The binder covers a patch of strands and loops on quercetin 2,3-dioxygenase from Ignavibacteria, where aromatic side chains lie among prolines, histidines and charged residues. It is an 81-residue minibinder with four helices. All structures and binding outcomes here are computed, not measured.

Target sequence: MINIIKSNQRGRTKIEWLNSFHSFSFSEYFDRERMQFGPLRVLNEDFISPTGGFPTHPHKNMEIITYVLQGALEHRDSTGTHSIINAGDLQKMTAGKGVFHSEFNPSGVEEVHLFQIWITPDQADLTPSYEQITLFKDERTNKLQLVASNQKSEGRIFISQNVDLYLANLEKESEIKYKIRNGRGVFIHTISGEFFLGDALLSQGDAVEISAENEVTFSAKSDTELMLFDVKI

Starting binder: MFFFGLSKEQEELLEEYLEKADEIERLIKEGREDEAFEVYREYVEVIAKTSKSYKKDSAEIFVGDDIEQKLREIKDKRYNR

Predicted structure:
Amino acid sequence: MINIIKSNQRGRTKIEWLNSFHSFSFSEYFDRERMQFGPLRVLNEDFISPTGGFPTHPHKNMEIITYVLQGALEHRDSTGTHSIINAGDLQKMTAGKGVFHSEFNPSGVEEVHLFQIWITPDQADLTPSYEQITLFKDERTNKLQLVASNQKSEGRIFISQNVDLYLANLEKESEIKYKIRNGRGVFIHTISGEFFLGDALLSQGDAVEISAENEVTFSAKSDTELMLFDVKI
Amino acid sequence: MFFFGLSKEQEELLEEYLEKADEIERLIKEGREDEAFEVYREYVEVIAKTSKSYKKDSAEIFVGDDIEQKLREIKDKRYNR
Repeated sequence: MINIIKSNQRGRTKIEWLNSFHSFSFSEYFDRERMQFGPLRVLNEDFISPTGGFPTHPHKNMEIITYVLQGALEHRDSTGTHSIINAGDLQKMTAGKGVFHSEFNPSGVEEVHLFQIWITPDQADLTPSYEQITLFKDERTNKLQLVASNQKSEGRIFISQNVDLYLANLEKESEIKYKIRNGRGVFIHTISGEFFLGDALLSQGDAVEISAENEVTFSAKSDTELMLFDVKI
Repeated sequence: MFFFGLSKEQEELLEEYLEKADEIERLIKEGREDEAFEVYREYVEVIAKTSKSYKKDSAEIFVGDDIEQKLREIKDKRYNR
């Protein structure tokens, strides 16, 4: 089964300092058919105005991942971590037993553009923790880079859930064939550019949910950045 | 759970949040959904106090979590079917 979700079908939060698009039910946006995809619970594309941000708020039993595309996000949390997440960085906070954190755009002049991802953990009440890495585009040009998984490795974020997160930057006409293991589904989000999935065209902000398939082939129509979640469903 | 840079009030709100979240999760697993809804109202108050305690004049965004969405799904099935 292949389910295409157009960018304009996403939920939206628009307030003074935040323009956010929700791939799943979140905040005031609720769609019973859009609660999650396996353990992928939240995928928000956020644009945060200079000096704007989320004041201190709690989380419990969630793996919370941030990928910054442009600008920077300042993170502070109740474990004592204070960090700047810059463009190209991938960051993860394990909330576990419970954590407070705040997230602000530290710039007085530039907007930050980021994705925030929530993954439901496979174990409750973990010790809160923080991990951050810098990613480089040349490690994912015309190929999928595994950037987060439940297997510890240098240069990769560890998440406490059976999810593989990939990033790719595909040049025009580049093609990826991805084999899907039994009992797994694939969620692909178009960060920028356009690509084909068979005859279907996905443009910036479009996503596709793939279940009960053995493989998927996609090819870039233009220079494209995408993220791919491989999850148990 | 004690945090550098947080007031005693903020630390107490975090502890209250954790207790409510645990209680709601337990009640959901036990199929005691009406009781989970009652505890959820108290939980929303904890979140609101945290937001107000930290930043009274800024964004009014309600930061959702997995518990909130589980309860919304249960409510939807009960009241909109």

Mutations are always in the binder, and target residues are identified as such. Each variant is built on the working design, the best so far, and compared with it.

With A21K and A59R in place, predicted binding is much weaker than for the starting design, and no reliable pose emerges. A21 in helix 1 only grazes the target's K60, and A59 in helix 3 has no consistent contact. A lysine beside the target's lysine could bring repulsion, and either long side chain could crowd the interface, but their effects cannot be separated. Both alanines stay.

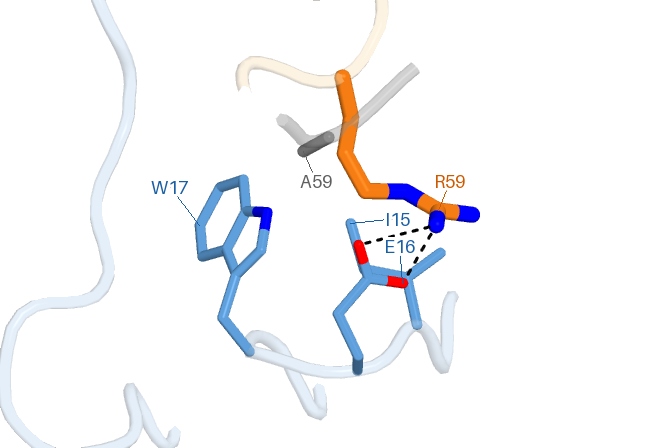
A59R near target I15, E16 and W17, with the old side chain gray, the new one orange and target residues blue. Only one of the repeated predictions is pictured each time, with dashes for its possible hydrogen bonds; the discussion ignores those that don't recur across predictions.

Scored R72N. Verdict: a predicted loss. R72 in helix 4 hydrogen-bonds to the backbone of the target's S27 and lies against target F30. The asparagine variant has no dependable pose, perhaps because the shorter side chain cannot span both partners. R72 stays.

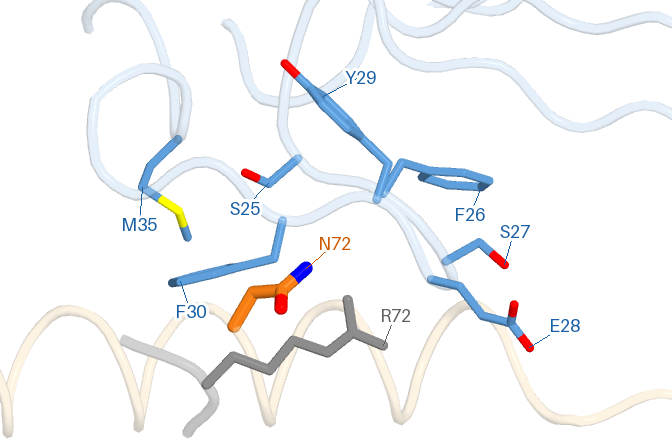
R72N beside the target loop that includes S27, E28 and F30.

Checked D66W in silico; looks like a downgrade. D66 in helix 4 forms a salt bridge with the target's R41 and touches target M62. Tryptophan removes the charge and adds a bulky ring, either of which could explain why the model cannot place this variant with confidence. D66 stays.

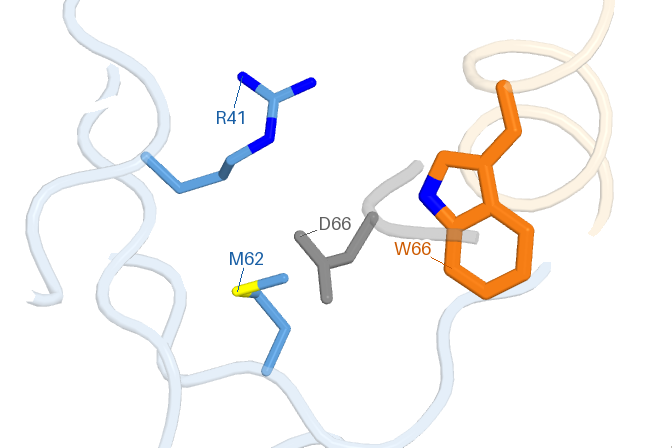
D66W with target R41 and M62, the variant laid onto the earlier design's pose.

With E73L in place, predicted binding is stronger. E73 in helix 4 just brushes the target's F30 and M35, whereas leucine packs against both and against target R32. A nonpolar side chain plausibly suits the ring and methionine better than a carboxylate does. Nearby, binder Q69 gains contact with target F26 and a hydrogen bond to the target's S27 backbone, and binder R72 gains a salt bridge with target E28. E73L enters the working design.

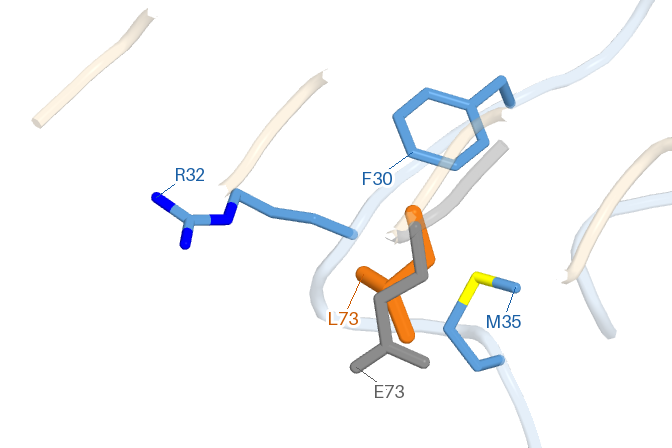
E73L with target F30, R32 and M35.

Scored L14M, F62L and L73F. Verdict: neutral in prediction. In helix 1, M14 extends leucine's contact with the target's F100 to target G98 and V99. Position 62 in helix 3 trades target F54 for target I15, and F73 keeps the partners of L73. Small gains and losses elsewhere may cancel, and these swaps among nonpolar side chains are not carried forward.

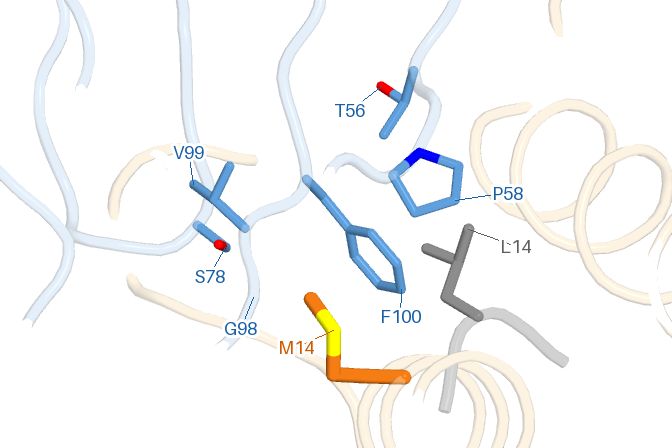
L14M near target G98, V99 and F100.

Checked L14I, F62M and D66L in silico; looks like a large downgrade, with no trustworthy pose. The original residues contact the target's F100, F54 and R41, respectively. Losing the D66 salt bridge is a likely contributor, given D66W, although the other two mutations may share the cost. All three are dropped.

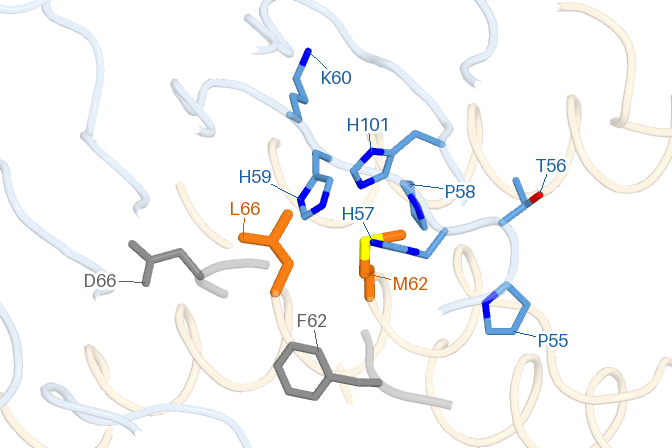
F62M and D66L, with the variant laid onto the earlier design's pose and target P55 through K60 and H101 drawn.

With F62T in place, predicted binding is about the same. The phenylalanine rests on the target's F54, while threonine only skims target S27. Binder V63 picks up target H57, and binder R72 loses its salt bridge to target E28. A large ring seems dispensable at 62, but the working design keeps it.

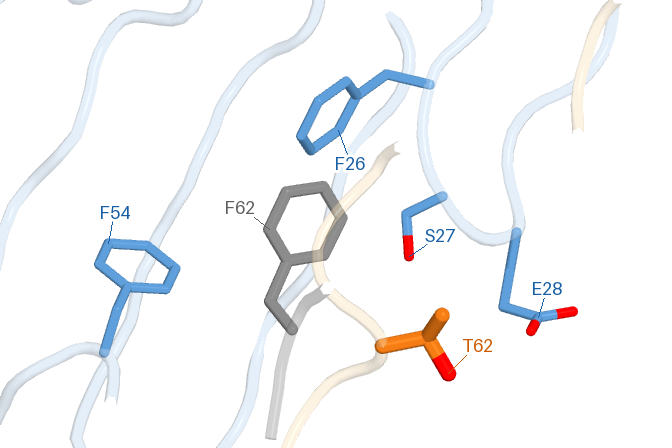
F62T with target F26, S27, E28 and F54.

Scored Y17L, D22F and L73E. Verdict: a large predicted loss, and the pose is uncertain. Helix 1 gives up the Y17 ring on the target's P58 and the D22 salt bridge to target K60, while position 73 returns to the less favorable glutamate. Any of these could contribute, and none is kept.

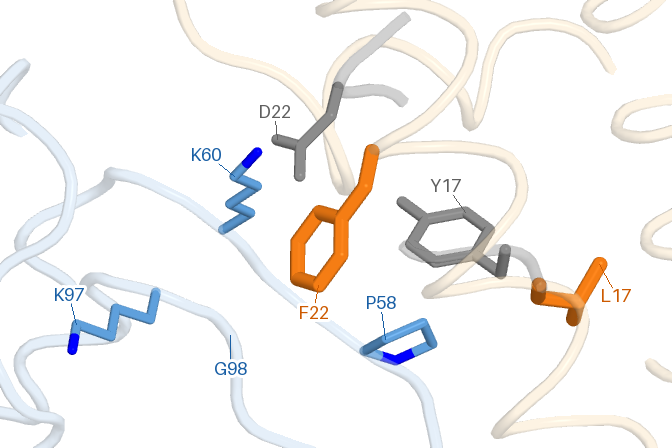
D22F and Y17L with target P58, K60, K97 and G98.

Checked Y54R and I61W in silico; looks like a wash. Y54, in a binder loop, lies on the target's P55 and T56, and arginine retains only a light touch on P55. Position 61 in helix 3 has no stable contact with either side chain. The lost packing appears to cost little, and the working design is unchanged.

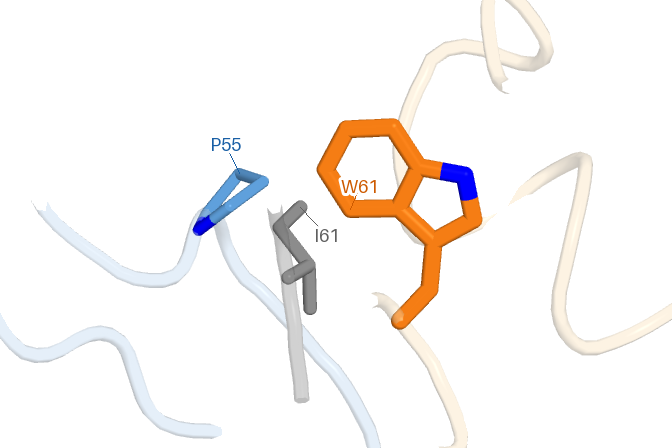
I61W with target P55, the old binder laid onto the new pose.

With F3Y and L18V in place, predicted binding is much stronger. F3, in the N-terminal loop, has no persistent contact in the working design, but Y3 settles against the target's D77, S78 and G80. In helix 1, V18 keeps leucine's contact with target K60 and gives up target G98. Binder L14 now reaches target G98 and V99, and binder Y17 gains a hydrogen bond to the target's K60 backbone. The hydroxyl may suit the polar patch, or the smaller valine may let helix 1 sit closer. Neither is tested alone, and both are carried forward.

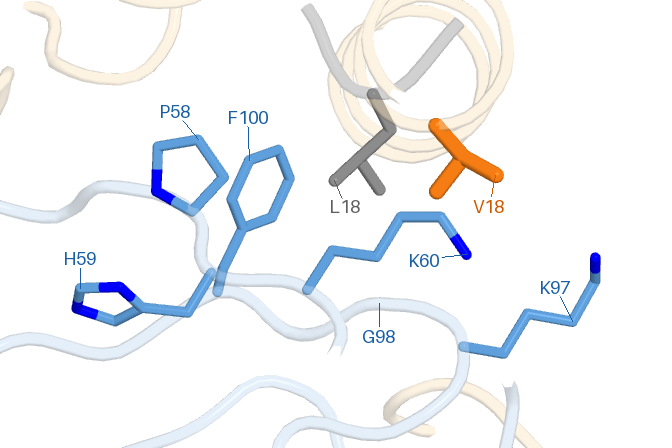
L18V with target P58, H59, K60, K97, G98 and F100.

Scored G5Y and Q10E. Verdict: no real predicted change. Tyrosine gives loop position 5 a new contact with the target's G80, and position 10 in helix 1 remains at the fringe of target F100. Binder Y54 also picks up target F104. The extra contacts bring no clear benefit, so neither mutation is kept.

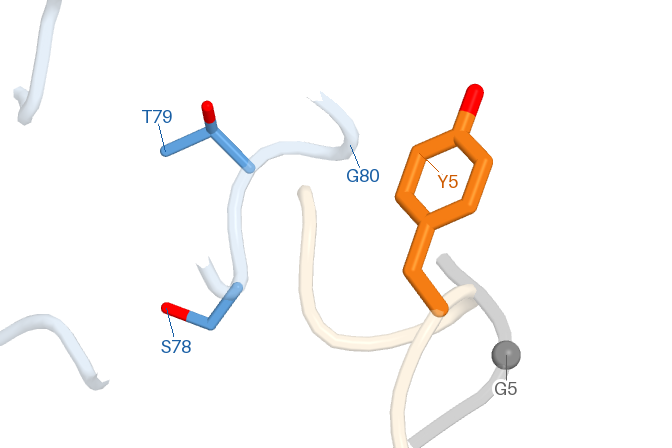
G5Y with target S78, T79 and G80.

Checked Y17D in silico; looks like a large downgrade. Y17 lies across the target's P58, H59 and K60 and hydrogen-bonds to the K60 backbone. Aspartate keeps only P58, and binder L6, L14 and I47 each lose a contact, although binder F4 gains some. A short, charged side chain probably cannot replace the ring's broad surface, even with a lysine nearby. Y17 stays.

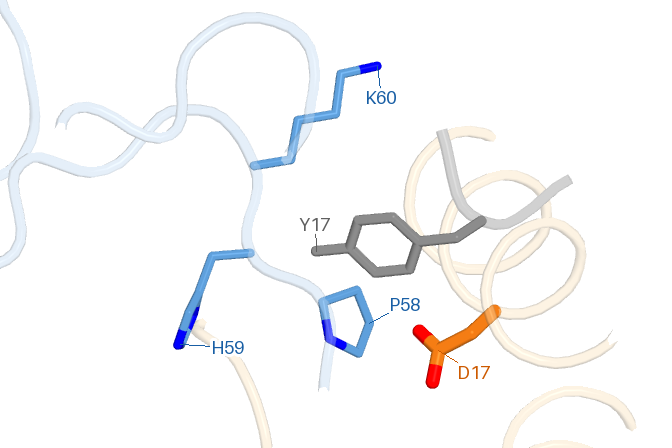
Y17D with target P58, H59 and K60.

With Y17F and E60H in place, predicted binding is essentially unchanged. F17 loses the hydrogen bond but still covers the target's P58, H59 and K60. In helix 3, H60 touches target S27, where the glutamate has no lasting contact. This suggests that the ring at 17 matters more than its hydroxyl, though H60 could mask a small cost. Neither is adopted here.

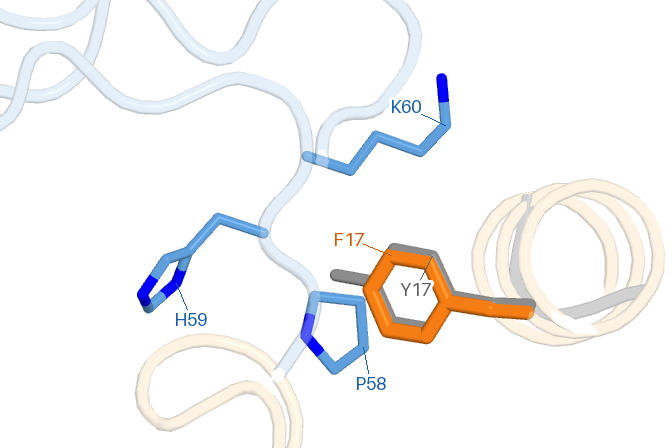
Y17F with target P58, H59 and K60.

Scored I61L. Verdict: neutral in prediction. Isoleucine hardly reaches the target's S27, and leucine makes no regular contact, so there is probably little to gain or lose. I61 stays.

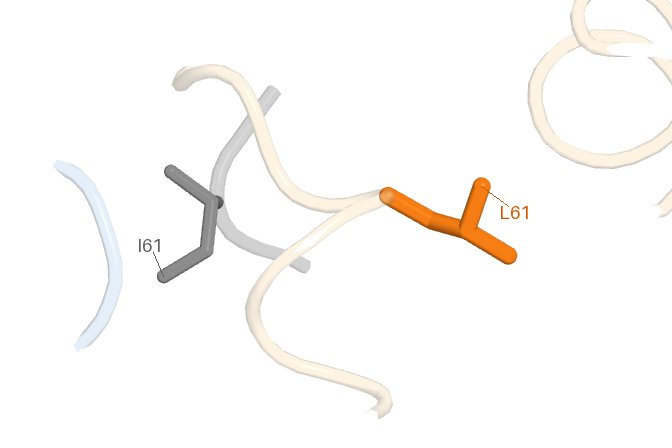
I61L with the old binder laid onto the new pose and no target residue close enough to draw.

Checked Y3F, Y17F and R72K in silico; looks like a wash. F3 keeps only the target's S78 of its three partners, and F17 again keeps its packing without the hydrogen bond. K72 still reaches the target's S27 backbone and F30 ring, losing the bond to the target's E28 backbone. A long, positive side chain seems sufficient at 72. Reverting position 3 at no evident cost hints that V18 matters in the earlier gain, though the accompanying mutations leave this open. None is kept.

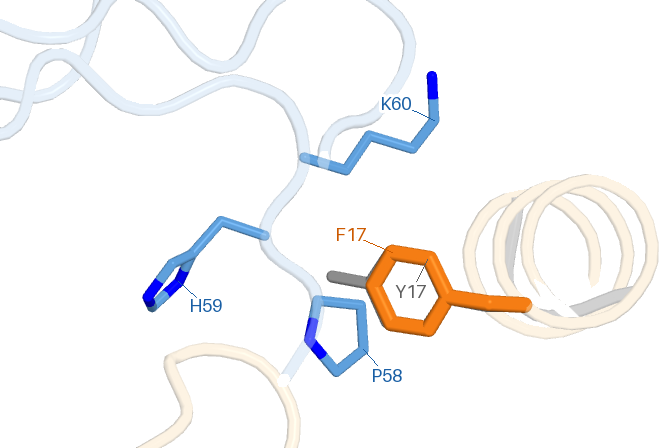
Y17F with target P58, H59 and K60.

With I47L, E60H and E68Y in place, predicted binding is stronger. L47 in helix 2 sits on the target's P58, as isoleucine does. Position 60 has no consistent contact before or after, and position 68 in helix 4 still only grazes target S27. Elsewhere, binder L13 gains target F100, and binder Y54 gains hydrogen bonds to the backbone of target P55 and T56. The mutated residues' own contacts do not explain the gain, which may reflect a small shift in seating. All three are carried forward.

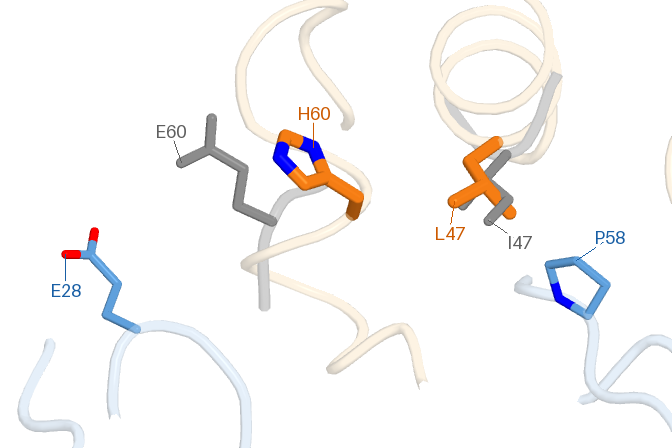
I47L and E60H with target E28 and P58.

This last variant is the best overall, carrying F3Y, L18V, I47L, E60H, E68Y and E73L. It has a confidently modelled interface and is predicted to bind much more strongly than the starting design.

Final binder: MFYFGLSKEQEELLEEYVEKADEIERLIKEGREDEAFEVYREYVEVLAKTSKSYKKDSAHIFVGDDIYQKLRLIKDKRYNR

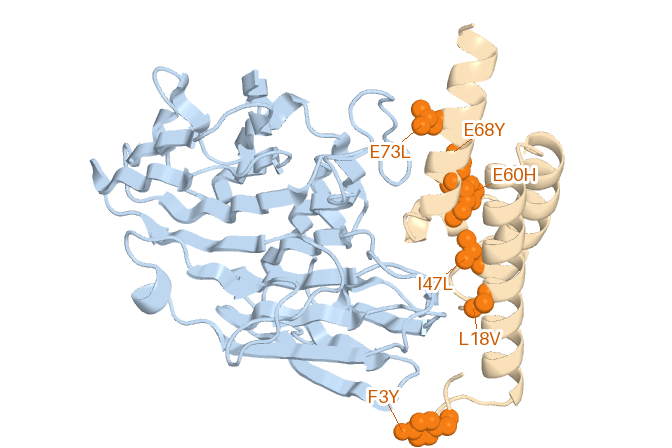
The final complex, with the target pale blue, the binder pale orange and side chains that differ from the start as orange spheres.

The predictions favor a binder that holds this target in two regions. Around the target's P58 to K60 and G98 to F100, they favor an aromatic ring at binder position 17, tyrosine or phenylalanine, supported by nonpolar side chains at 13, 14, 18 and 47. Binder D22 pairs with target K60, though its contribution is never isolated. Along helix 4, they favor aspartate at 66 facing target R41, a long positive side chain at 72 reaching target S27 and F30, and leucine or phenylalanine at 73 against target F30 and M35. Binder Q69 and D76 add polar contacts there but are untested.

Binder positions 54, 61 and 62 appear tolerant, and added contact alone does not reliably improve predicted binding. The predictions argue against aspartate at 17, a bulky nonpolar residue at 66, asparagine at 72, glutamate at 73, and long positive side chains at 21 and 59 together.